# Side-chain replacements in a nanobody against Flavobacterium SecB

The nanobody covered a surface of the Flavobacterium preprotein translocase subunit SecB formed by a loop and strand near the N-terminus and a neighbouring helical face. All structures were computed, and every change in binding described here was a prediction rather than a measurement.

Target sequence: MKPIKAQAGVAFKFLNYRISNFSYNESSVKGNNFDIEFEPSGEYNSITGEYTLKLNFRAFNNDPKFEVITVTAFADYIFDQPYKIEELPKHFYLSAIPIFFPYIRAFISTLTLQTNHENGVMLLGLINFTNMADVLKEKTIAK

Starting nanobody: EVQLVESGGGLVQAGGSLRLSCVASGINVSDRHLAWYRQPPGNERDWVATIIDSTTYYADSVKGRFTVSRDNAKNTLYLQMNSLEPEDTATYYCWDYLAGIWGQGTLVTVSS

The predicted pose of the binder on its target:
């Protein structure tokens, strides 16, 4: 019988981020009546220990559905060793989006300060990403 | 040069409490994503807790007993450990996710 507590001690470092694509479309709907969605995924190279997180963000009105903001962004992480993909720990999946997200928050604030005059700056508050960890794990593929 | 120095370890009886400190230089703890790890004697390193912005995350084995916090004026990360158990015996390290460095560690021994 092999006791398995692999991955509990895994350490990783945040390297950088980039925004690869974004759009802004001025909405005729006034006020703060928008919803947000996040779609995370990842690619992991078990030879190098490099992990790339992809995050799609959308802000939109409903009835009818109208996309006000879209952002596609990437964050790069490096693990302290080239672990196998199944060894990547739950605490990485819990942390990867929260470590990265403040940069996206800042981008959206800056963008809407310049473009969203009638509705003002879109300030995303503290968001609990705990429920996204399992989604990210399921959407992580080997590279 | 970024440096992290852990302190506050020692011998404590089961059920006791201890507060560990991680004093940083070369960075401001207010701007960093930081974690506590521990390495039990003869075993692999375990993740203990992470603080990102104002949000904290804990390993299941320490939830409700350990609390991570920052003191920005002292540039220090803390780990408050309550209701200590013998399985908490380990060398405790702090970690900076941006710099990717460890401190030297501080030994905690919990006697039964």
């Amino acid at each position: 019988m092999k006791p398995i507590k692999a991955q509990a001690g895994v350490a990783f470092k945040f390297l950088n981020y980039r925004i690869s694509n974004f759009s802004y479309n001025e909405s005729s709907v006034k006020g703060n009546n928008f919803d947000i969605e996040f779609e995370p995924s990842g690619e992991y190279n078990s030879i190098t220990g490099e992990y790339t997180l992809k995050l799609n963000f959308r802000a939109f009105n409903n009835d009818p559905k109208f996309e006000v903001i879209t952002v596609t962004a990437f964050a790069d992480y490096i693990f302290d060793q080239p672990y196998k993909i199944e060894e990547l720990p739950k605490h990485f999946y819990l942390s990867a989006i929260p470590i990265f997200f403040p940069y996206i928050r800042a981008f959206i604030s800056t963008l809407t300060l310049q473009t969203n005059h009638e509705n003002g700056v879109m300030l995303l508050g503290l968001i609990n990403f705990t429920n996204m960890a399992d989604v990210l794990k399921e959407k992580t593929i080997a590279k | 040069e970024v440096q992290l120095v852990e302190s506050g370890g020692g011998l404590v009886q089961a059920g006791g409490s201890l507060r560990l400190s991680c004093v940083a230089s070369g960075i401001n703890v207010s701007d960093r994503h930081l974690a506590w790890y521990r390495q039990p004697p003869g075993n692999e390193r375990d993740w203990v807790a992470t603080i990102i912005d104002s949000t904290t995350y804990y390993a299941d084995s320490v939830k409700g007993r350990f609390t991570v916090s920052r003191d920005n004026a002292k540039n220090t990360l803390y780990l408050q450990m309550n209701s200590l158990e013998p399985e908490d015996t380990a060398t405790y390290y702090c970690w900076d996710y941006l710099a990717g460095i460890w401190g030297q560690g501080t030994l905690v021994t919990v006697s039964s």

Residues were numbered sequentially along each chain, without an antibody numbering scheme. Initially, the nanobody's framework residues Y37, R45, W47 and W102 lay along target A8 to A11, while W95, Y97 and L98 of CDR3 followed the strand to target F14. H33 of CDR1 and I52 of CDR2 met the helical face around target I99. Each candidate was made from the best design so far, termed the working design.

## L98Y

Replacing L98 with tyrosine in CDR3 caused a large decrease in predicted affinity. The tyrosine kept leucine's packing against target F14 and added a hydrogen bond to target Y103, while nanobody R45 lost a hydrogen bond to target G9 and a salt bridge to target D80. The rigid ring may have been hard to accommodate despite its new bond.

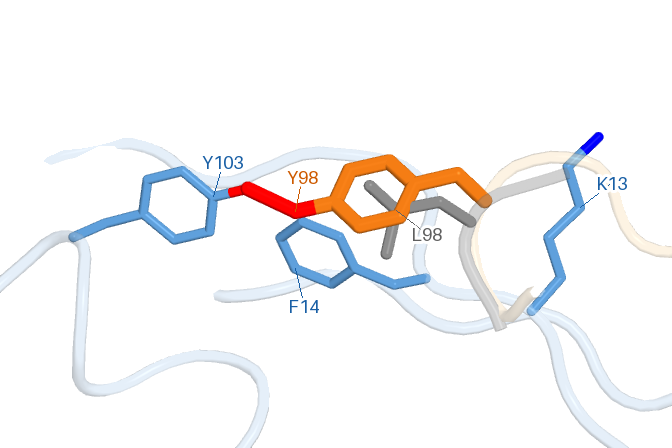
L98Y beside target K13, F14 and Y103, with the old side chain in gray, the new one in orange and target residues in blue. Only one of the repeated predictions is pictured each time, with dashes for its possible hydrogen bonds; the discussion ignores those that don't recur across predictions.

## D53G and L98M

Predicted affinity increased with D53G and L98M, and this candidate became the working design. Glycine gave up the salt bridge from D53 to target R105, and methionine preserved the contact with target F14. A flexible nonpolar chain may have suited that site, although neither replacement was tested alone. Nanobody R45 lost the same two interactions as with L98Y, so their loss was unlikely to explain the earlier decrease.

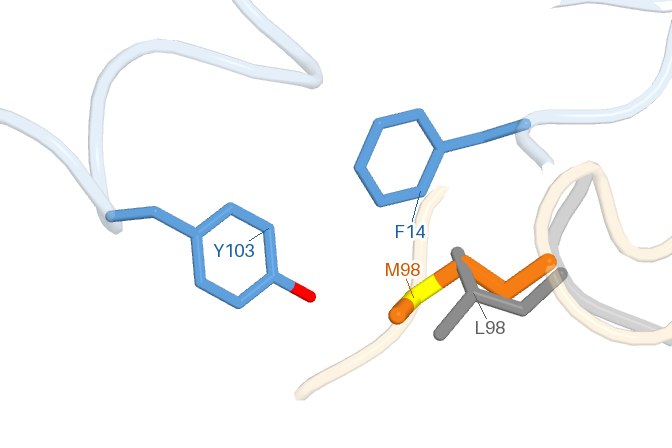
L98M with target F14 and Y103.

## T55Q

The CDR2 replacement T55Q left predicted affinity about the same and was not adopted. Threonine had made no consistent contact, whereas the longer glutamine hydrogen-bonded to the backbone of target I127. The cost of ordering and desolvating the amide may have offset that bond.

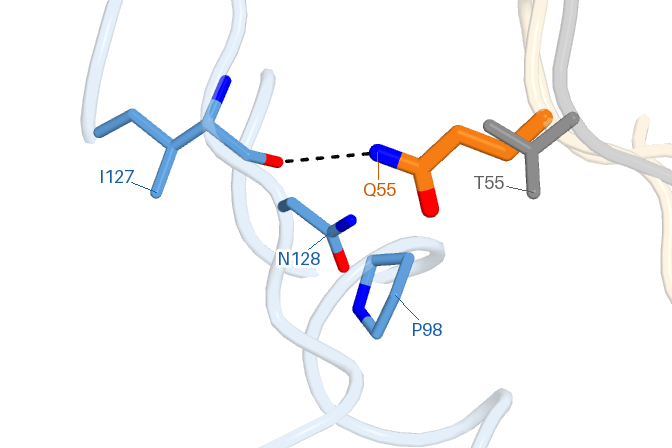
T55Q near target P98, I127 and N128.

## I52S and Y97L

Together, I52S and Y97L decreased predicted affinity. Isoleucine had rested against target S95, P98 and I99, but serine only grazed the last two. Leucine retained tyrosine's packing with target F12 and backbone bond to F14, yet no longer reached I99. Nanobody M98 also lost its packing against target F14. New polar contacts from nanobody H33 and R45 apparently did not compensate for the reduced nonpolar coverage.

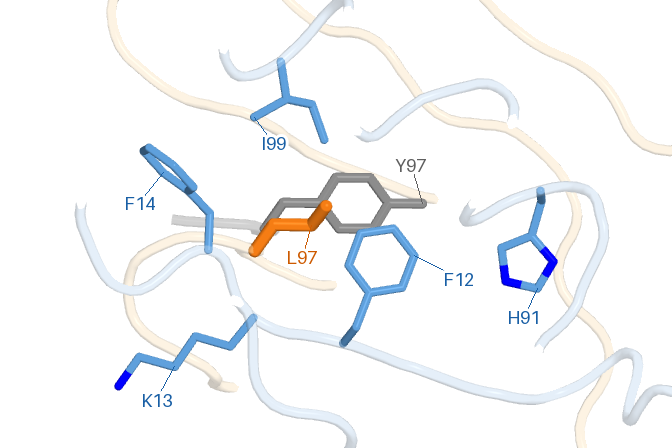
Y97L among target F12, K13, F14, H91 and I99.

## A99Q and G100K

The candidate carrying A99Q and G100K in CDR3 showed a sharp decrease in predicted affinity. Both original residues had only brushed target K13, and the variant could not be placed reliably on the target. Repulsion between the lysines or loss of glycine's backbone freedom could have contributed.

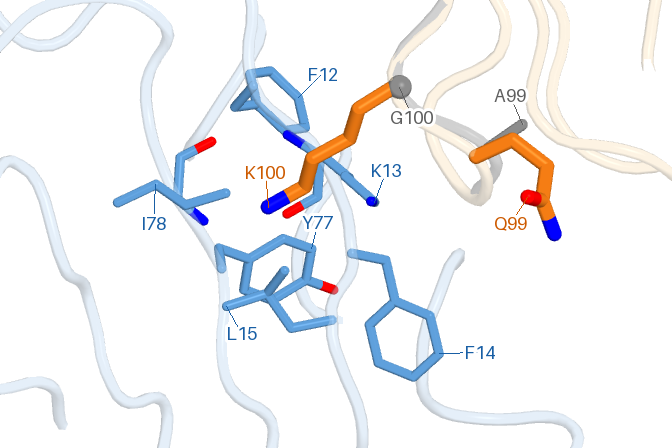
A99Q and G100K laid onto the earlier design's pose, near target F12 to L15, Y77 and I78.

## I52L, W95D and Y97I

Predicted affinity decreased greatly when I52L, W95D and Y97I were combined. No dependable binding geometry emerged. In the working design, I52 had covered the helical face, while W95 and Y97 had covered target A11, F12 and I99 and bonded to the strand's backbone. Placing a carboxylate on this nonpolar surface was a plausible cause, but its effect was not isolated.

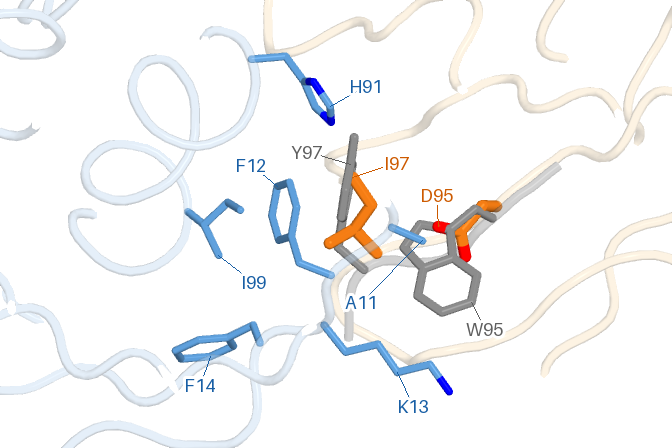
W95D and Y97I with target A11 to F14, H91 and I99.

## H33F and Y57G

A large decrease in predicted affinity followed H33F and Y57G. Phenylalanine contacted target F14 and Y103 as well as I99, but could not reproduce histidine's hydrogen bond to the I99 backbone. Glycine removed the CDR2 ring that had covered target L94. Packing of nanobody Y37 with target V10 and of M98 with target F14 also disappeared, although A99 gained a backbone bond to target K13. The scattered losses seemed to outweigh the gains.

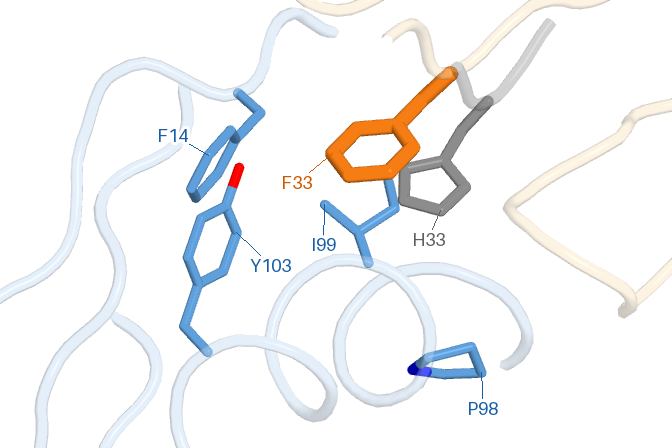
H33F beside target F14, P98, I99 and Y103.

## H33Y

On its own, H33Y decreased predicted affinity. Like histidine, tyrosine lay against target I99 and hydrogen-bonded to its backbone, so the contacts did not explain the difference.

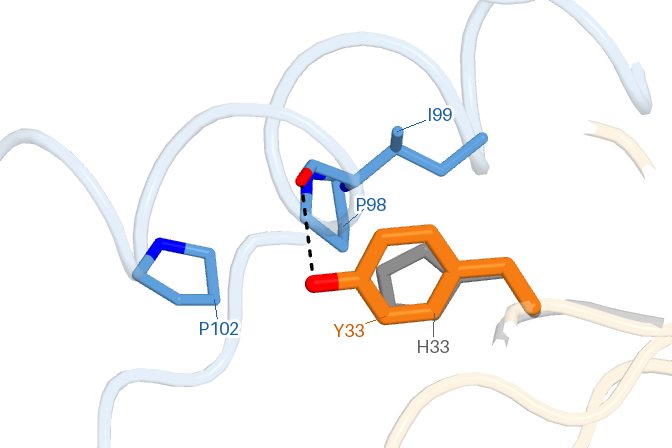
H33Y near target P98, I99 and P102.

## T50D and Y57T

With T50D and Y57T in CDR2, predicted affinity decreased steeply. T50 had lightly touched target S95 and Y57 had covered target L94, whereas the variant's placement was too uncertain to assign contacts. As in the Y57G candidate, removing the ring may have been costly, and a partly buried aspartate could have added a penalty.

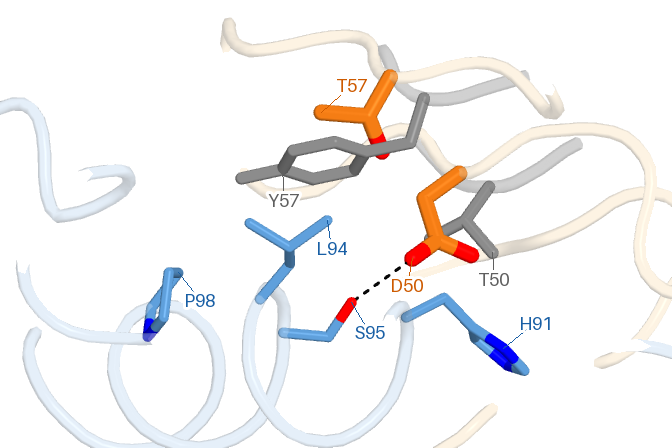
T50D and Y57T with target H91, L94, S95 and P98.

## I52V

Shortening I52 to valine made little difference to predicted affinity, and isoleucine was retained. Valine lost contact with target S95 but still covered P98 and I99, suggesting that these two mattered more for packing. Nanobody R45 regained its lost interactions with target G9 and D80, with no net benefit.

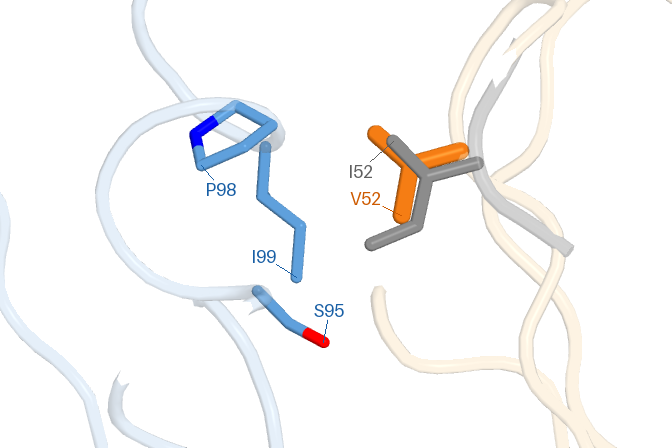
I52V beside target S95, P98 and I99.

## Y97D and G100I

The pair Y97D and G100I strongly decreased predicted affinity. The complex could not be modelled with confidence. Aspartate put a charge where tyrosine had lain against target F12 and I99, and isoleucine added bulk where glycine had skimmed target K13. Either could have disturbed the pairing of CDR3 with the strand.

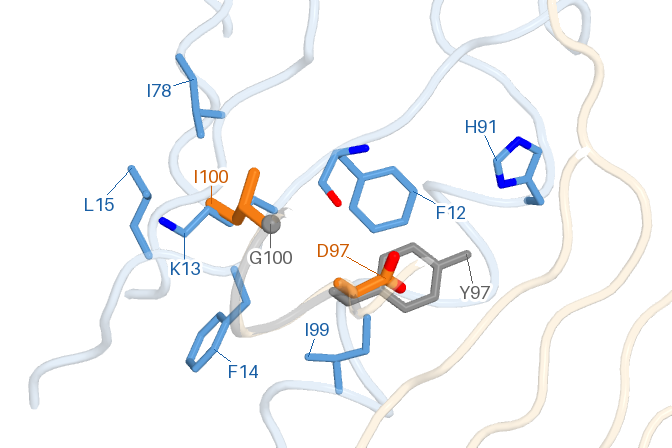
Y97D and G100I laid onto the earlier design's pose, near target F12 to L15, I78, H91 and I99.

## W95Q and Y97L

Combining W95Q with Y97L produced a large decrease in predicted affinity. Glutamine scarcely reached target A11 and F12 and lacked tryptophan's hydrogen bond to the F12 backbone. Leucine again kept the strand contacts but not target I99, and nanobody M98 again lost target F14. The decrease exceeded that of the other Y97L candidate, which pointed to an important role for W95.

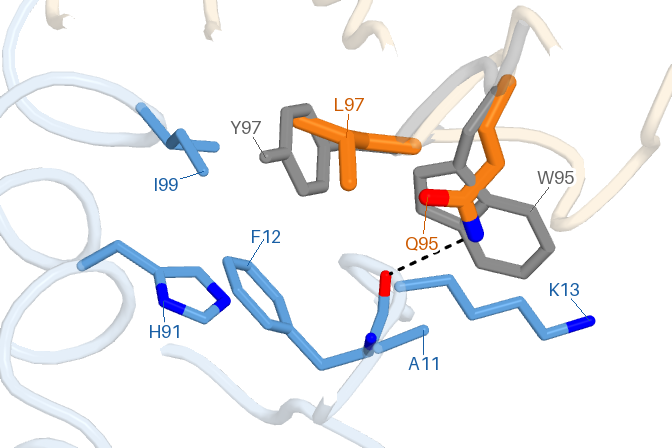
W95Q and Y97L with target A11, F12, K13, H91 and I99.

## I52Y

Predicted affinity decreased with the single replacement I52Y. Of isoleucine's three target partners, tyrosine kept only P98. Nanobody H33 gained contact with P98 but lost its bond to target I99, and W95 lost its packing against target F12. The ring was probably too bulky to fit without unsettling other contacts.

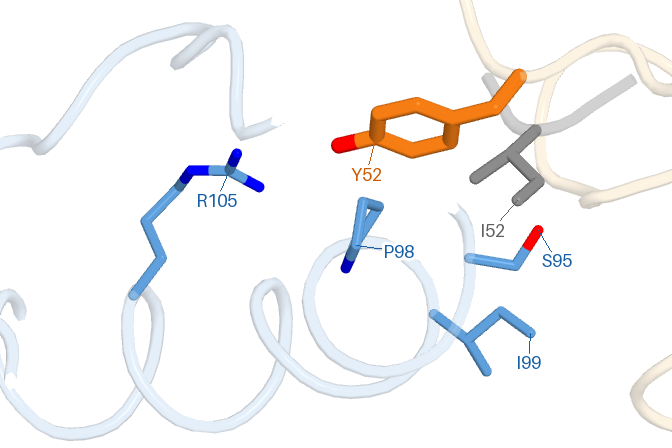
I52Y near target S95, P98, I99 and R105.

## I52Y, M98Y and G100Q

For I52Y, M98Y and G100Q together, predicted affinity decreased sharply. The original residues had met the target's helical face, F14 and, marginally, K13, but the variant had no reliable placement. Tyrosine had already been unfavourable at both nanobody positions 52 and 98, so little could be inferred about G100Q.

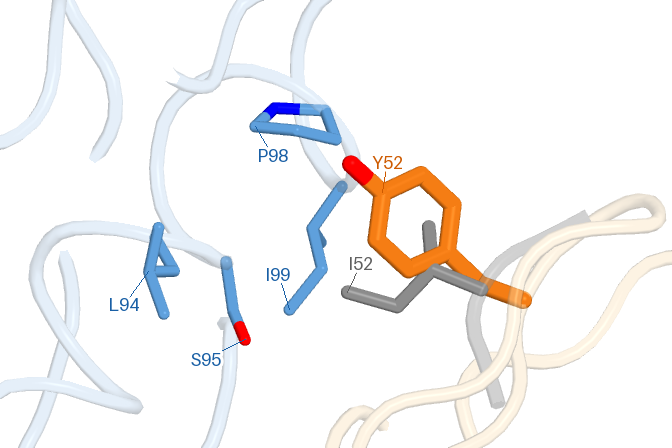
I52Y laid onto the earlier design's pose, beside target L94, S95, P98 and I99.

## V29F, R32F and T55Q

Introducing V29F, R32F and T55Q increased predicted affinity, and all three entered the working design. Glutamine, unlike threonine, bonded to the target I127 backbone and this time also lay against target P98. Nanobody H33 lost its hydrogen bond to target I99. CDR1 positions 29 and 32 made no persistent target contact before or after. Because T55Q alone had been neutral, one or both phenylalanines probably contributed indirectly, perhaps by shaping the loops.

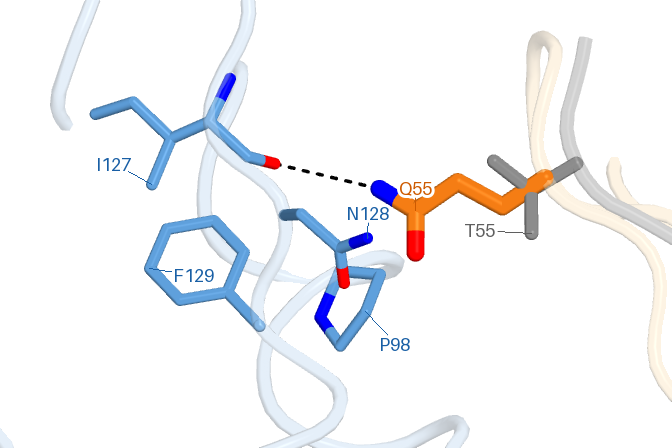
T55Q with target P98, I127, N128 and F129.

## H33V and G100Y

H33V with G100Y led to a large decrease in predicted affinity. Valine kept histidine's contact with target I99, and tyrosine pressed against target F12 and K13 where glycine had made little contact. However, the nanobody shifted. Its Y37 gained a hydrogen bond to target H91 but lost packing with G9 and A11, and its R45 lost a backbone bond to target G9. The added ring may have pushed the framework off the target loop.

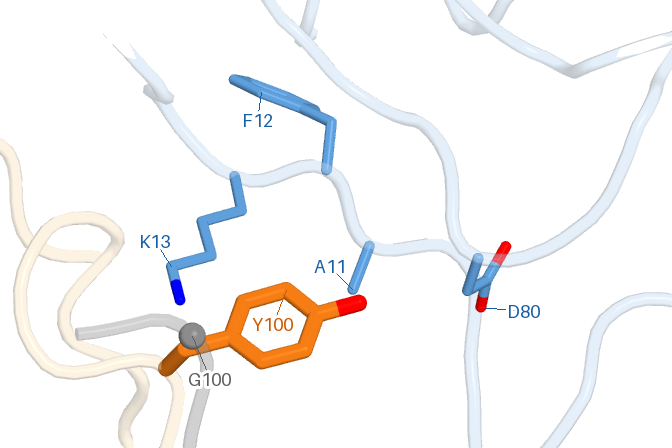
G100Y near target A11, F12, K13 and D80.

## T50N

Predicted affinity increased with T50N, which was carried into the working design. Threonine had only skimmed target S95, whereas asparagine hydrogen-bonded to it. The neutral amide probably supplied the necessary reach without the charge of aspartate, although T50D had been tested only alongside Y57T.

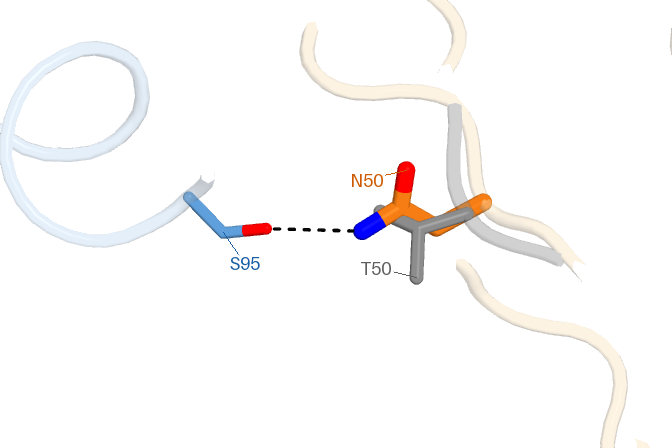
T50N beside target S95.

## The resulting design and the target's preferences

The best design carried V29F, R32F, T50N, D53G, T55Q and L98M. Its predicted affinity was far higher than that of the starting nanobody, and its interface was modelled with confidence.

Final nanobody: EVQLVESGGGLVQAGGSLRLSCVASGINFSDFHLAWYRQPPGNERDWVANIIGSQTYYADSVKGRFTVSRDNAKNTLYLQMNSLEPEDTATYYCWDYMAGIWGQGTLVTVSS

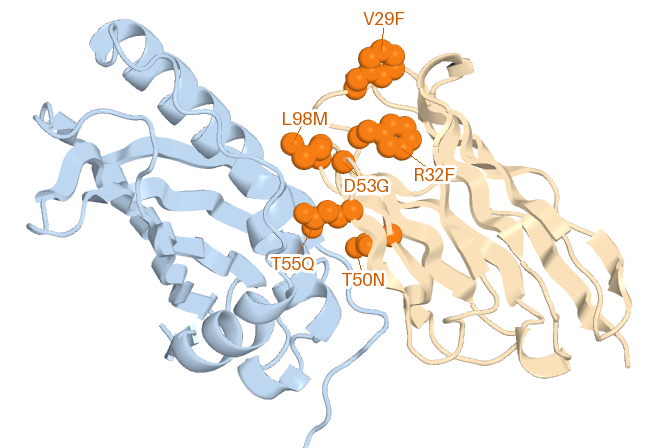
The whole final complex, with the target in pale blue, the nanobody in pale orange and side chains that differ from the start as orange spheres.

Along the target's A8 to F14 segment, the predictions favoured a binder that combined aromatic packing with hydrogen bonds to the backbone. Nanobody Y37, W47, W95 and Y97 supplied both, supported by W102, although the framework positions were never varied. Against target F14, they favoured a flexible nonpolar side chain such as methionine at position 98.

On the helical face, the predictions favoured histidine at binder position 33, a neutral amide at 50 for target S95, isoleucine or valine at 52 for target P98 and I99, and retention of Y57 over target L94. Q55 extended the interface to target I127, but a predicted gain appeared only together with the CDR1 phenylalanines.

The predictions disfavoured tyrosine at binder positions 33, 52 and 98. Every candidate that removed the ring at 57, 95 or 97, or enlarged G100, also lost predicted affinity, though always in combination with other replacements. Extra hydrogen bonds and salt bridges were an unreliable guide, and preserving the nonpolar fit across both strand and helix appeared to matter more.